Substitutions in a minibinder against a PepSY domain-containing protein

The target is a PepSY domain-containing protein from unclassified Nitrososphaerota.

Target sequence: MVARGTIEATQAEEIAIKFLRQHYSVIKAEKSVLGDGERVWMIDVLASSFDNQKKIEVKVNARTGMIVEWH

Starting minibinder: SRRERQLRVAVQLVAVIDLEAAHIKANNLSAEQRTMRRLNAAVDRVLDEAERGRVPRRTQRAAIRAMREFADAVNDPTLDRITDLFERIVDAN

Folding the sequences together gives this model.
């Protein structure tokens, strides 16, 4: 049907990191969990801005690679 | 067939959205995040319906509206032009 299946964890991490690099110095991805009925990758990324480190959760659609939300 | 054309349009729509994901700018409380969530839901619906073998025109138009709202929120004229193209394709289909 649709040729593309679920993206891999490493692909979702790359997407999340690329997205966050627009605003932060990305240090590393710490955790990747496929949730919400296997529809959403939840990627925890350690990033820094202005001498502060923070953990940012990025949600990536597992079928499309689209960023769903982040906080 | 109509079903095949609808599936091709749906696949093309998803591919275009995937290409634009890298240009999304982060904003904590912006219309960008709200329209991102709405667009994601509309695309997921298209994919769910495509798996069932057809995507009704209503569902395709809903995704196009979500694309336009997102393009407006991020002020992306390229995505706006792409949205116009898909609207014409769906209307002619």

Every structure and every effect on binding here is a computed prediction, plausible perhaps, but not measured.

With proline in place of the binder's Ile24, asparagine in place of Asp44 and phenylalanine in place of Asp48, predicted binding suffers badly. In the starting design, our incumbent, Asp44 hydrogen bonds to the target's Asn61 and engages both the backbone and the charged side chain of its Arg63, while Asp48 forms salt bridges with the target's Arg39 and Arg63. The mutant cannot be placed on the target with confidence. Removing those negative charges is a likely cause, though a proline inside the first helix could also do harm.

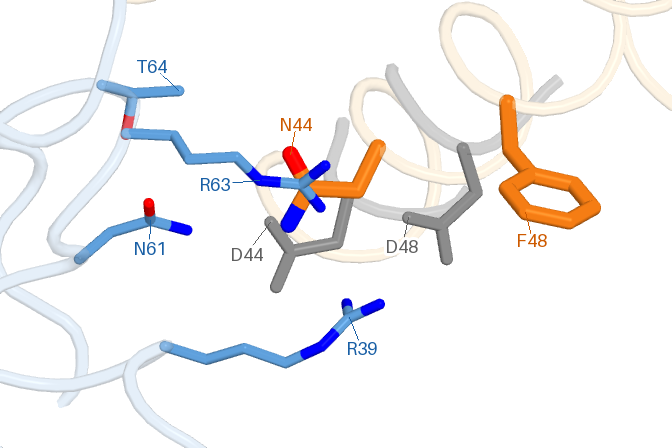
Asparagine 44 and phenylalanine 48 (orange) replace the old side chains (gray), laid onto the earlier pose beside the target's Arg39, Asn61, Arg63 and Thr64 (blue). Throughout, dashed lines are the polar contacts of just the one model drawn; the text follows the consensus of the predictions, so the two can differ.

Arginine in place of Gln33 with glycine in place of Asp44 is computed to give much weaker binding. Gln33 only grazes the target's Trp70, so suspicion falls mainly on glycine, which offers nothing to the target's Asn61 and Arg63 and tends to loosen a helix. No reliable pose emerges.

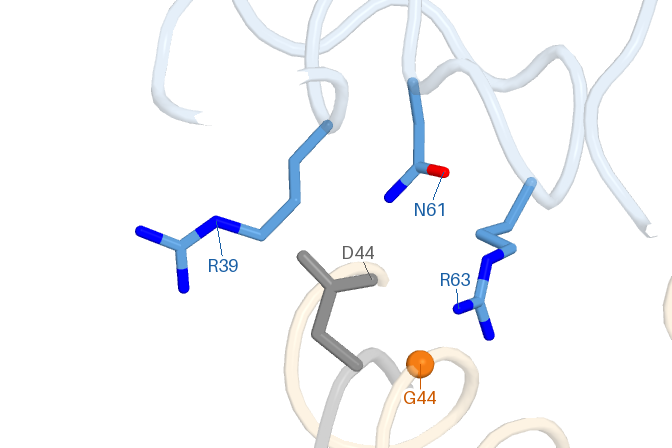
Glycine in place of Asp44, with the target's Arg39, Asn61 and Arg63.

If leucine goes in place of Ile24 and glutamate in place of Asp48, the incumbent is expected to remain the better binder. Both are conservative substitutions, yet the mutant's placement is uncertain. Ile24 merely brushes the target's Phe19 and Gln22. Glutamate keeps the charge of Asp48 but carries it one methylene further out, perhaps too far to pair neatly with the target's Arg39 and Arg63.

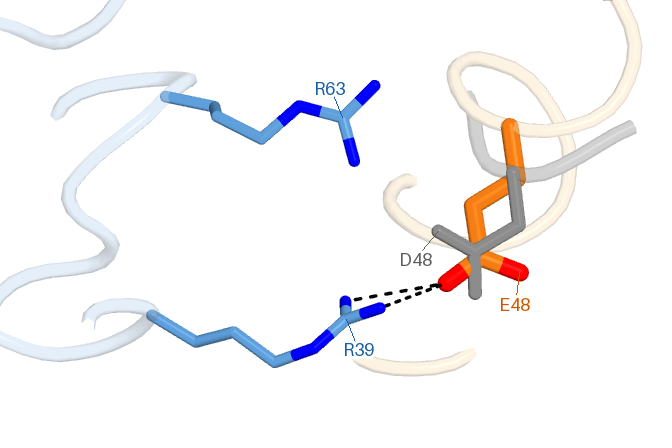
Glutamate in place of Asp48, with the target's Arg39 and Arg63.

Tyrosine in place of Ala21, glutamate in place of Asp48 and methionine in place of Glu51 probably impair binding severely. Glu51 is another salt-bridge partner of the target's Arg63, so this mutant removes one nearby carboxylate and moves another. It also puts a large ring where alanine has no steady contact. Without a trustworthy pose, I cannot apportion the damage.

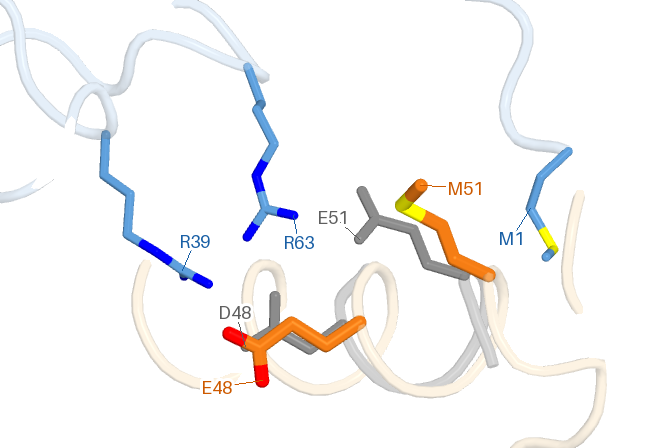
Glutamate 48 and methionine 51, laid onto the earlier pose with the target's Met1, Arg39 and Arg63.

Modelling alanine in place of Leu7, arginine in place of Ile24 and threonine in place of Asp48 suggests far poorer binding. Leu7 and Ile24 are marginal to the interface, Leu7 just reaching the target's Met1. The clearest loss is at 48, where neutral threonine cannot form salt bridges with the target's arginines. Again the binder finds no convincing placement.

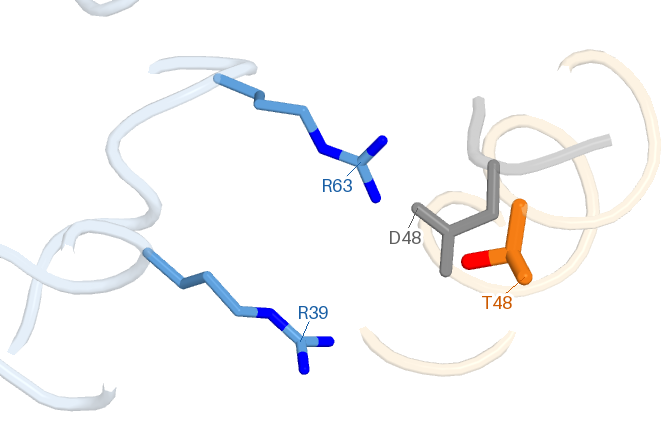
Threonine in place of Asp48, with the target's Arg39 and Arg63.

For serine in place of Leu7 with glutamate in place of Asp48, predicted binding falls sharply. The pose is unresolved, and serine, less favorable in a helix than leucine, may contribute. Still, every mutant carrying Glu48 has lost ground, whatever accompanies it, which suggests that the target's Arg39 and Arg63 suit the shorter reach of aspartate.

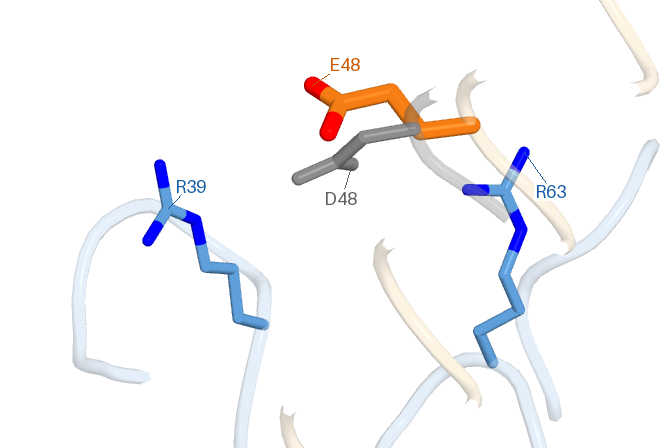
Glutamate replacing Asp48, beside the target's Arg39 and Arg63.

The computed result for lysine in place of Ala26, lysine in place of Arg37 and methionine in place of Leu47 is weaker binding. Ala26 has no regular partner, but Arg37 forms a salt bridge with the target's Glu69, and Leu47 lies against its Arg63. Lysine keeps the charge without arginine's broad hydrogen-bonding head, and methionine is more flexible than leucine. Either could loosen the fit, but the mutant yields no dependable pose to check.

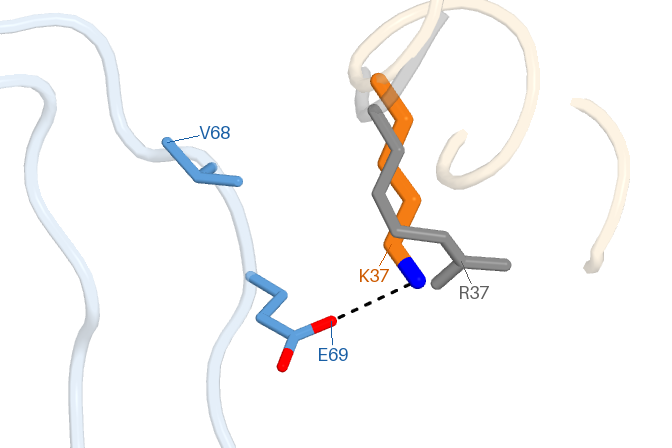
Lysine in place of Arg37, with the target's Val68 and Glu69.

Put serine in place of Asn28 and glutamate in place of Asp44, and the incumbent is predicted to stay ahead. Asn28 sits in a loop with no lasting target contact, making position 44 the likelier reason, although the mutant's placement is doubtful. Charge alone seems insufficient there: a longer side chain may struggle to meet the target's Asn61 and the backbone of its Arg63 together.

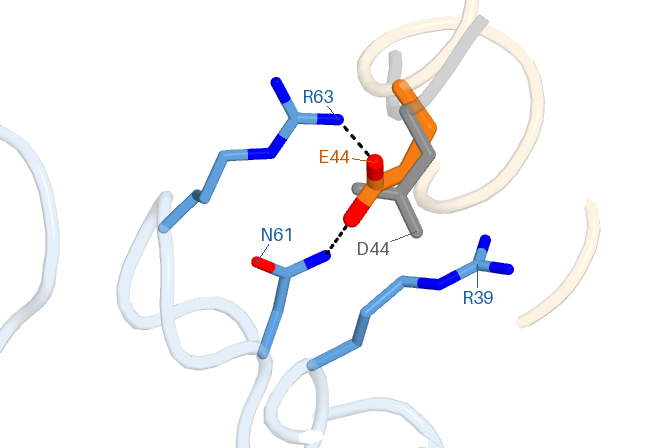
Glutamate in place of Asp44, with the target's Arg39, Asn61 and Arg63.

Leucine in place of Ala21, leucine in place of Asn28 and isoleucine in place of Ala50 probably make little difference to binding. Each new side chain finds a hydrophobic partner on the target: Leu21 meets Met66, Leu28 meets Trp70, and Ile50 meets Met1, where alanine only skimmed Val2. The binder's Asp18 also gains contact with the target's Met66, and its Ala26 and Gln33 with Trp70. However, Leu39 comes off the target's Met66 and Asn40 stops packing against its Asn61. Gains and losses may simply cancel, and the starting design remains the incumbent.

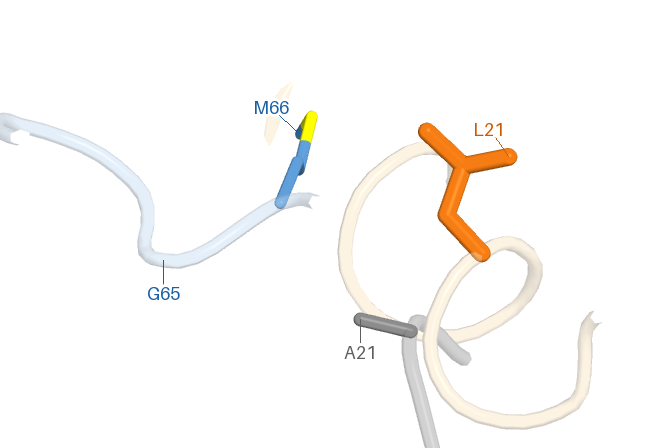
Leucine in place of Ala21, with the target's Gly65 and Met66.

The calculation for glutamate in place of Val11, proline in place of Ala31 and phenylalanine in place of Val43 suggests better binding. Positions 11 and 31 have no steady contact before or after. Val43 hardly reaches the target's Thr64, whereas Phe43 rests on its Met66, and an aromatic ring suits methionine's nonpolar, polarizable side chain. The binder's Val14 and Asp18 also close onto that methionine, and Asp18 hydrogen bonds to the backbone of the target's Ile67, though Asn40 loses its packing against Asn61. Phenylalanine is the obvious candidate, but it is not tested alone. All three substitutions are carried forward in the new incumbent.

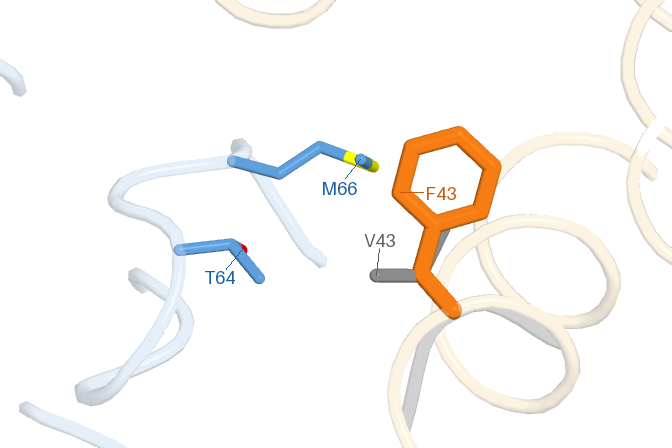
Phenylalanine in place of Val43, with the target's Thr64 and Met66.

With isoleucine in place of Lys25 and methionine in place of Phe43, predicted binding suffers heavily. Methionine gives up the flat ring lying on the target's Met66. Lys25 makes only glancing contact with the target's Trp70, but isoleucine trades its long, charged chain for a short, branched one. No clear pose survives, and either substitution could be responsible.

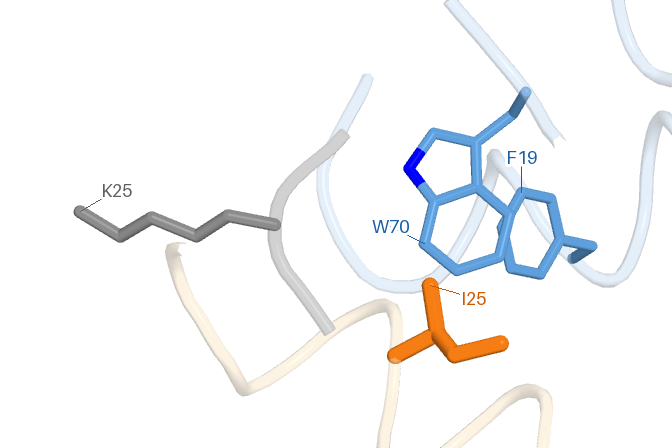
Isoleucine in place of Lys25, laid onto the earlier pose with the target's Phe19 and Trp70.

Lysine in place of Leu19, valine in place of Asp44 and glutamine in place of Glu51 are computed to weaken binding greatly. Leu19 only fringes the target's Gln22. The other substitutions strip negative charge from around the target's Arg63, and valine's side chain cannot hydrogen bond to its Asn61. That loss would plausibly explain why the mutant has no settled placement.

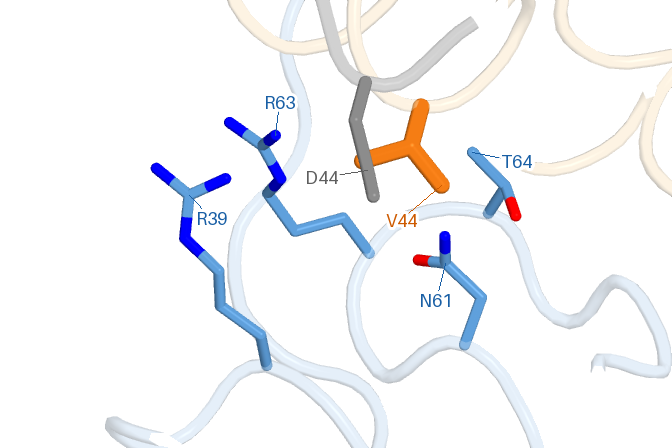
Valine in place of Asp44, laid onto the earlier pose with the target's Arg39, Asn61, Arg63 and Thr64.

If glutamate goes in place of Leu7, valine in place of Glu11 and arginine in place of Lys25, the incumbent should be much the better binder in the prediction. The mutant's pose is unreliable, and the old contacts do not explain why: positions 7 and 11 have no consistent partner, and Lys25 scarcely meets the target's Trp70.

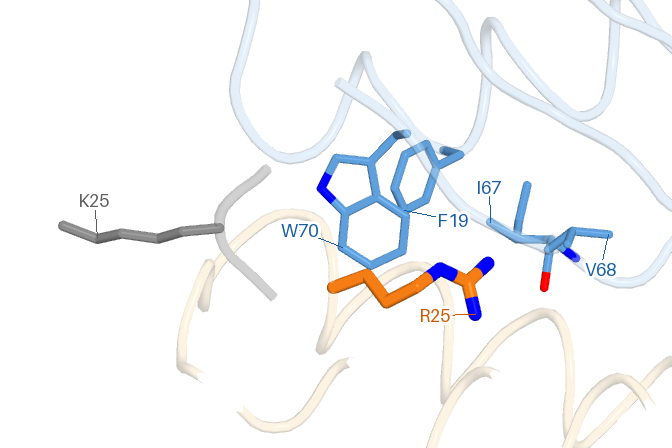
Arginine in place of Lys25, laid onto the earlier pose with the target's Phe19, Ile67, Val68 and Trp70.

Glutamate in place of Leu7, valine in place of Glu11 and lysine in place of Leu19 probably leave binding about where it is. None of the new residues holds a steady contact, and the binder's Leu39 slips off the target's Met66, so the incumbent stays. The comparison is useful, though. The same substitutions at 7 and 11 are tolerated here, which points to Arg25 as the previous mutant's problem. Restoring Val11 at no evident cost also hints that the earlier gain owes more to Phe43 or Pro31.

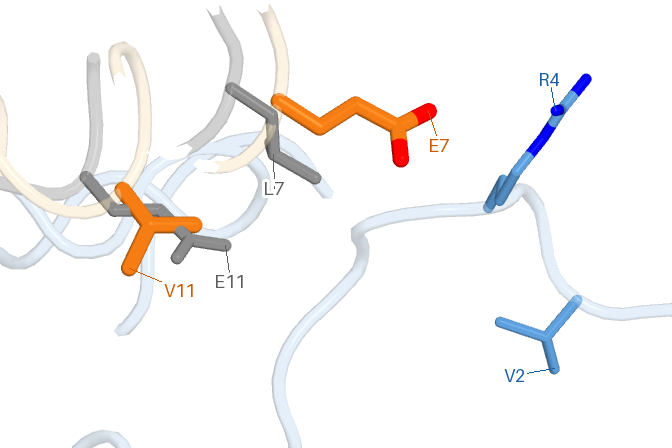
Valine in place of Glu11 and glutamate in place of Leu7, with the target's Val2 and Arg4.

Modelling lysine in place of Ile17 with glutamate in place of Asp18 suggests much poorer binding. Both original residues lie against the target's Met66, and Asp18 also touches its Ile67 and hydrogen bonds to that residue's backbone. Lysine brings charge to a nonpolar contact, and glutamate may overshoot the hydrogen bond. These remain guesses, since the mutant cannot be positioned reliably.

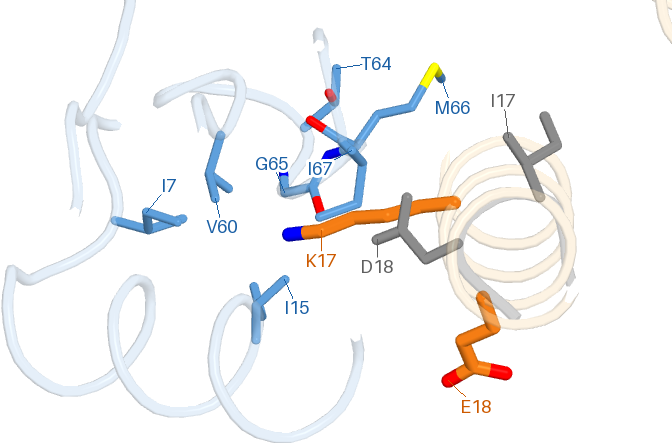
Glutamate 18 and lysine 17, laid onto the earlier pose with the target's Ile7, Ile15, Val60, Thr64, Gly65, Met66 and Ile67.

With aspartate in place of Glu32 and glutamate in place of Arg52, predicted binding improves greatly. Neither position has a steady target contact before or after, so direct contacts do not explain it, but the pose shifts. The binder's Val14, Ile17 and Asp18 leave the target's Met66, and Ala21 moves onto it. Asp18 now forms a salt bridge with the target's Arg4, and Lys25 gains a backbone hydrogen bond with its Lys18. Reversing the charge at 52, next to the binder's acidic patch, may suit the target's arginines, but the substitutions are not separated. Both are kept.

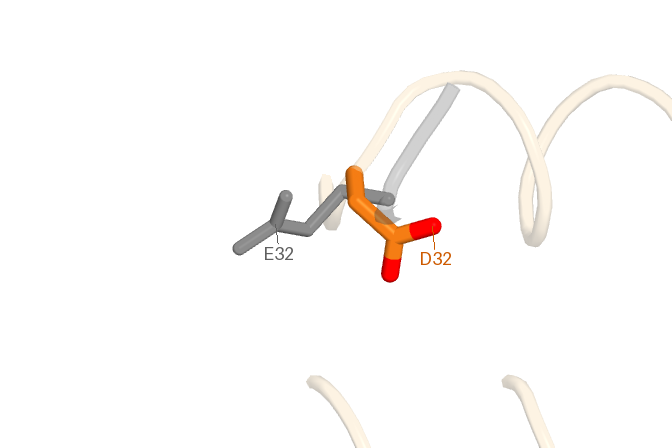
Aspartate in place of Glu32, with no target residue close enough to be drawn.

This mutant is the best design of the run, with a confidently modelled interface and far better predicted binding than the start. It carries Glu11, Pro31, Asp32, Phe43 and Glu52.

Final sequence: SRRERQLRVAEQLVAVIDLEAAHIKANNLSPDQRTMRRLNAAFDRVLDEAEEGRVPRRTQRAAIRAMREFADAVNDPTLDRITDLFERIVDAN

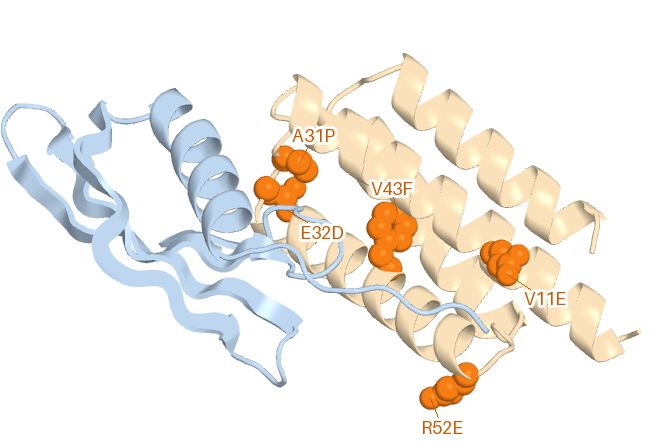
The whole final complex, with the target pale blue, the binder pale orange and the side chains that differ from the start as orange spheres.

What the predictions favor on this target is, above all, a binder whose second helix presents short acidic side chains to the target's Arg39, Asn61 and Arg63. That means aspartate at 44 and 48, with Leu47 packed against Arg63 and Asn40 hydrogen bonding to Asn61 and the backbone of Ile67. Every mutant altering either aspartate is predicted to bind worse, even with glutamate, though always alongside other substitutions.

Next to this, the target's Met66 and Ile67 favor nonpolar cover, supplied by the binder's Ala21, Leu39 and Phe43 on the methionine and Met36 on the isoleucine. Salt bridges flank that patch, from the binder's Arg37 to the target's Glu69 and from its Asp18 to the target's Arg4. Lysine seems preferred at 25, where in the final pose it lies against the target's Ile15 and Gly65 and hydrogen bonds to the backbone of Thor64's loop at Thr64 itself.

The predictions argue against neutralizing or lengthening the aspartates, and against assuming that a conservative substitution is safe. Extra hydrophobic contacts need not help, while positions outside the interface deserve attention, since the largest computed gain comes from residues with no steady contact with the target.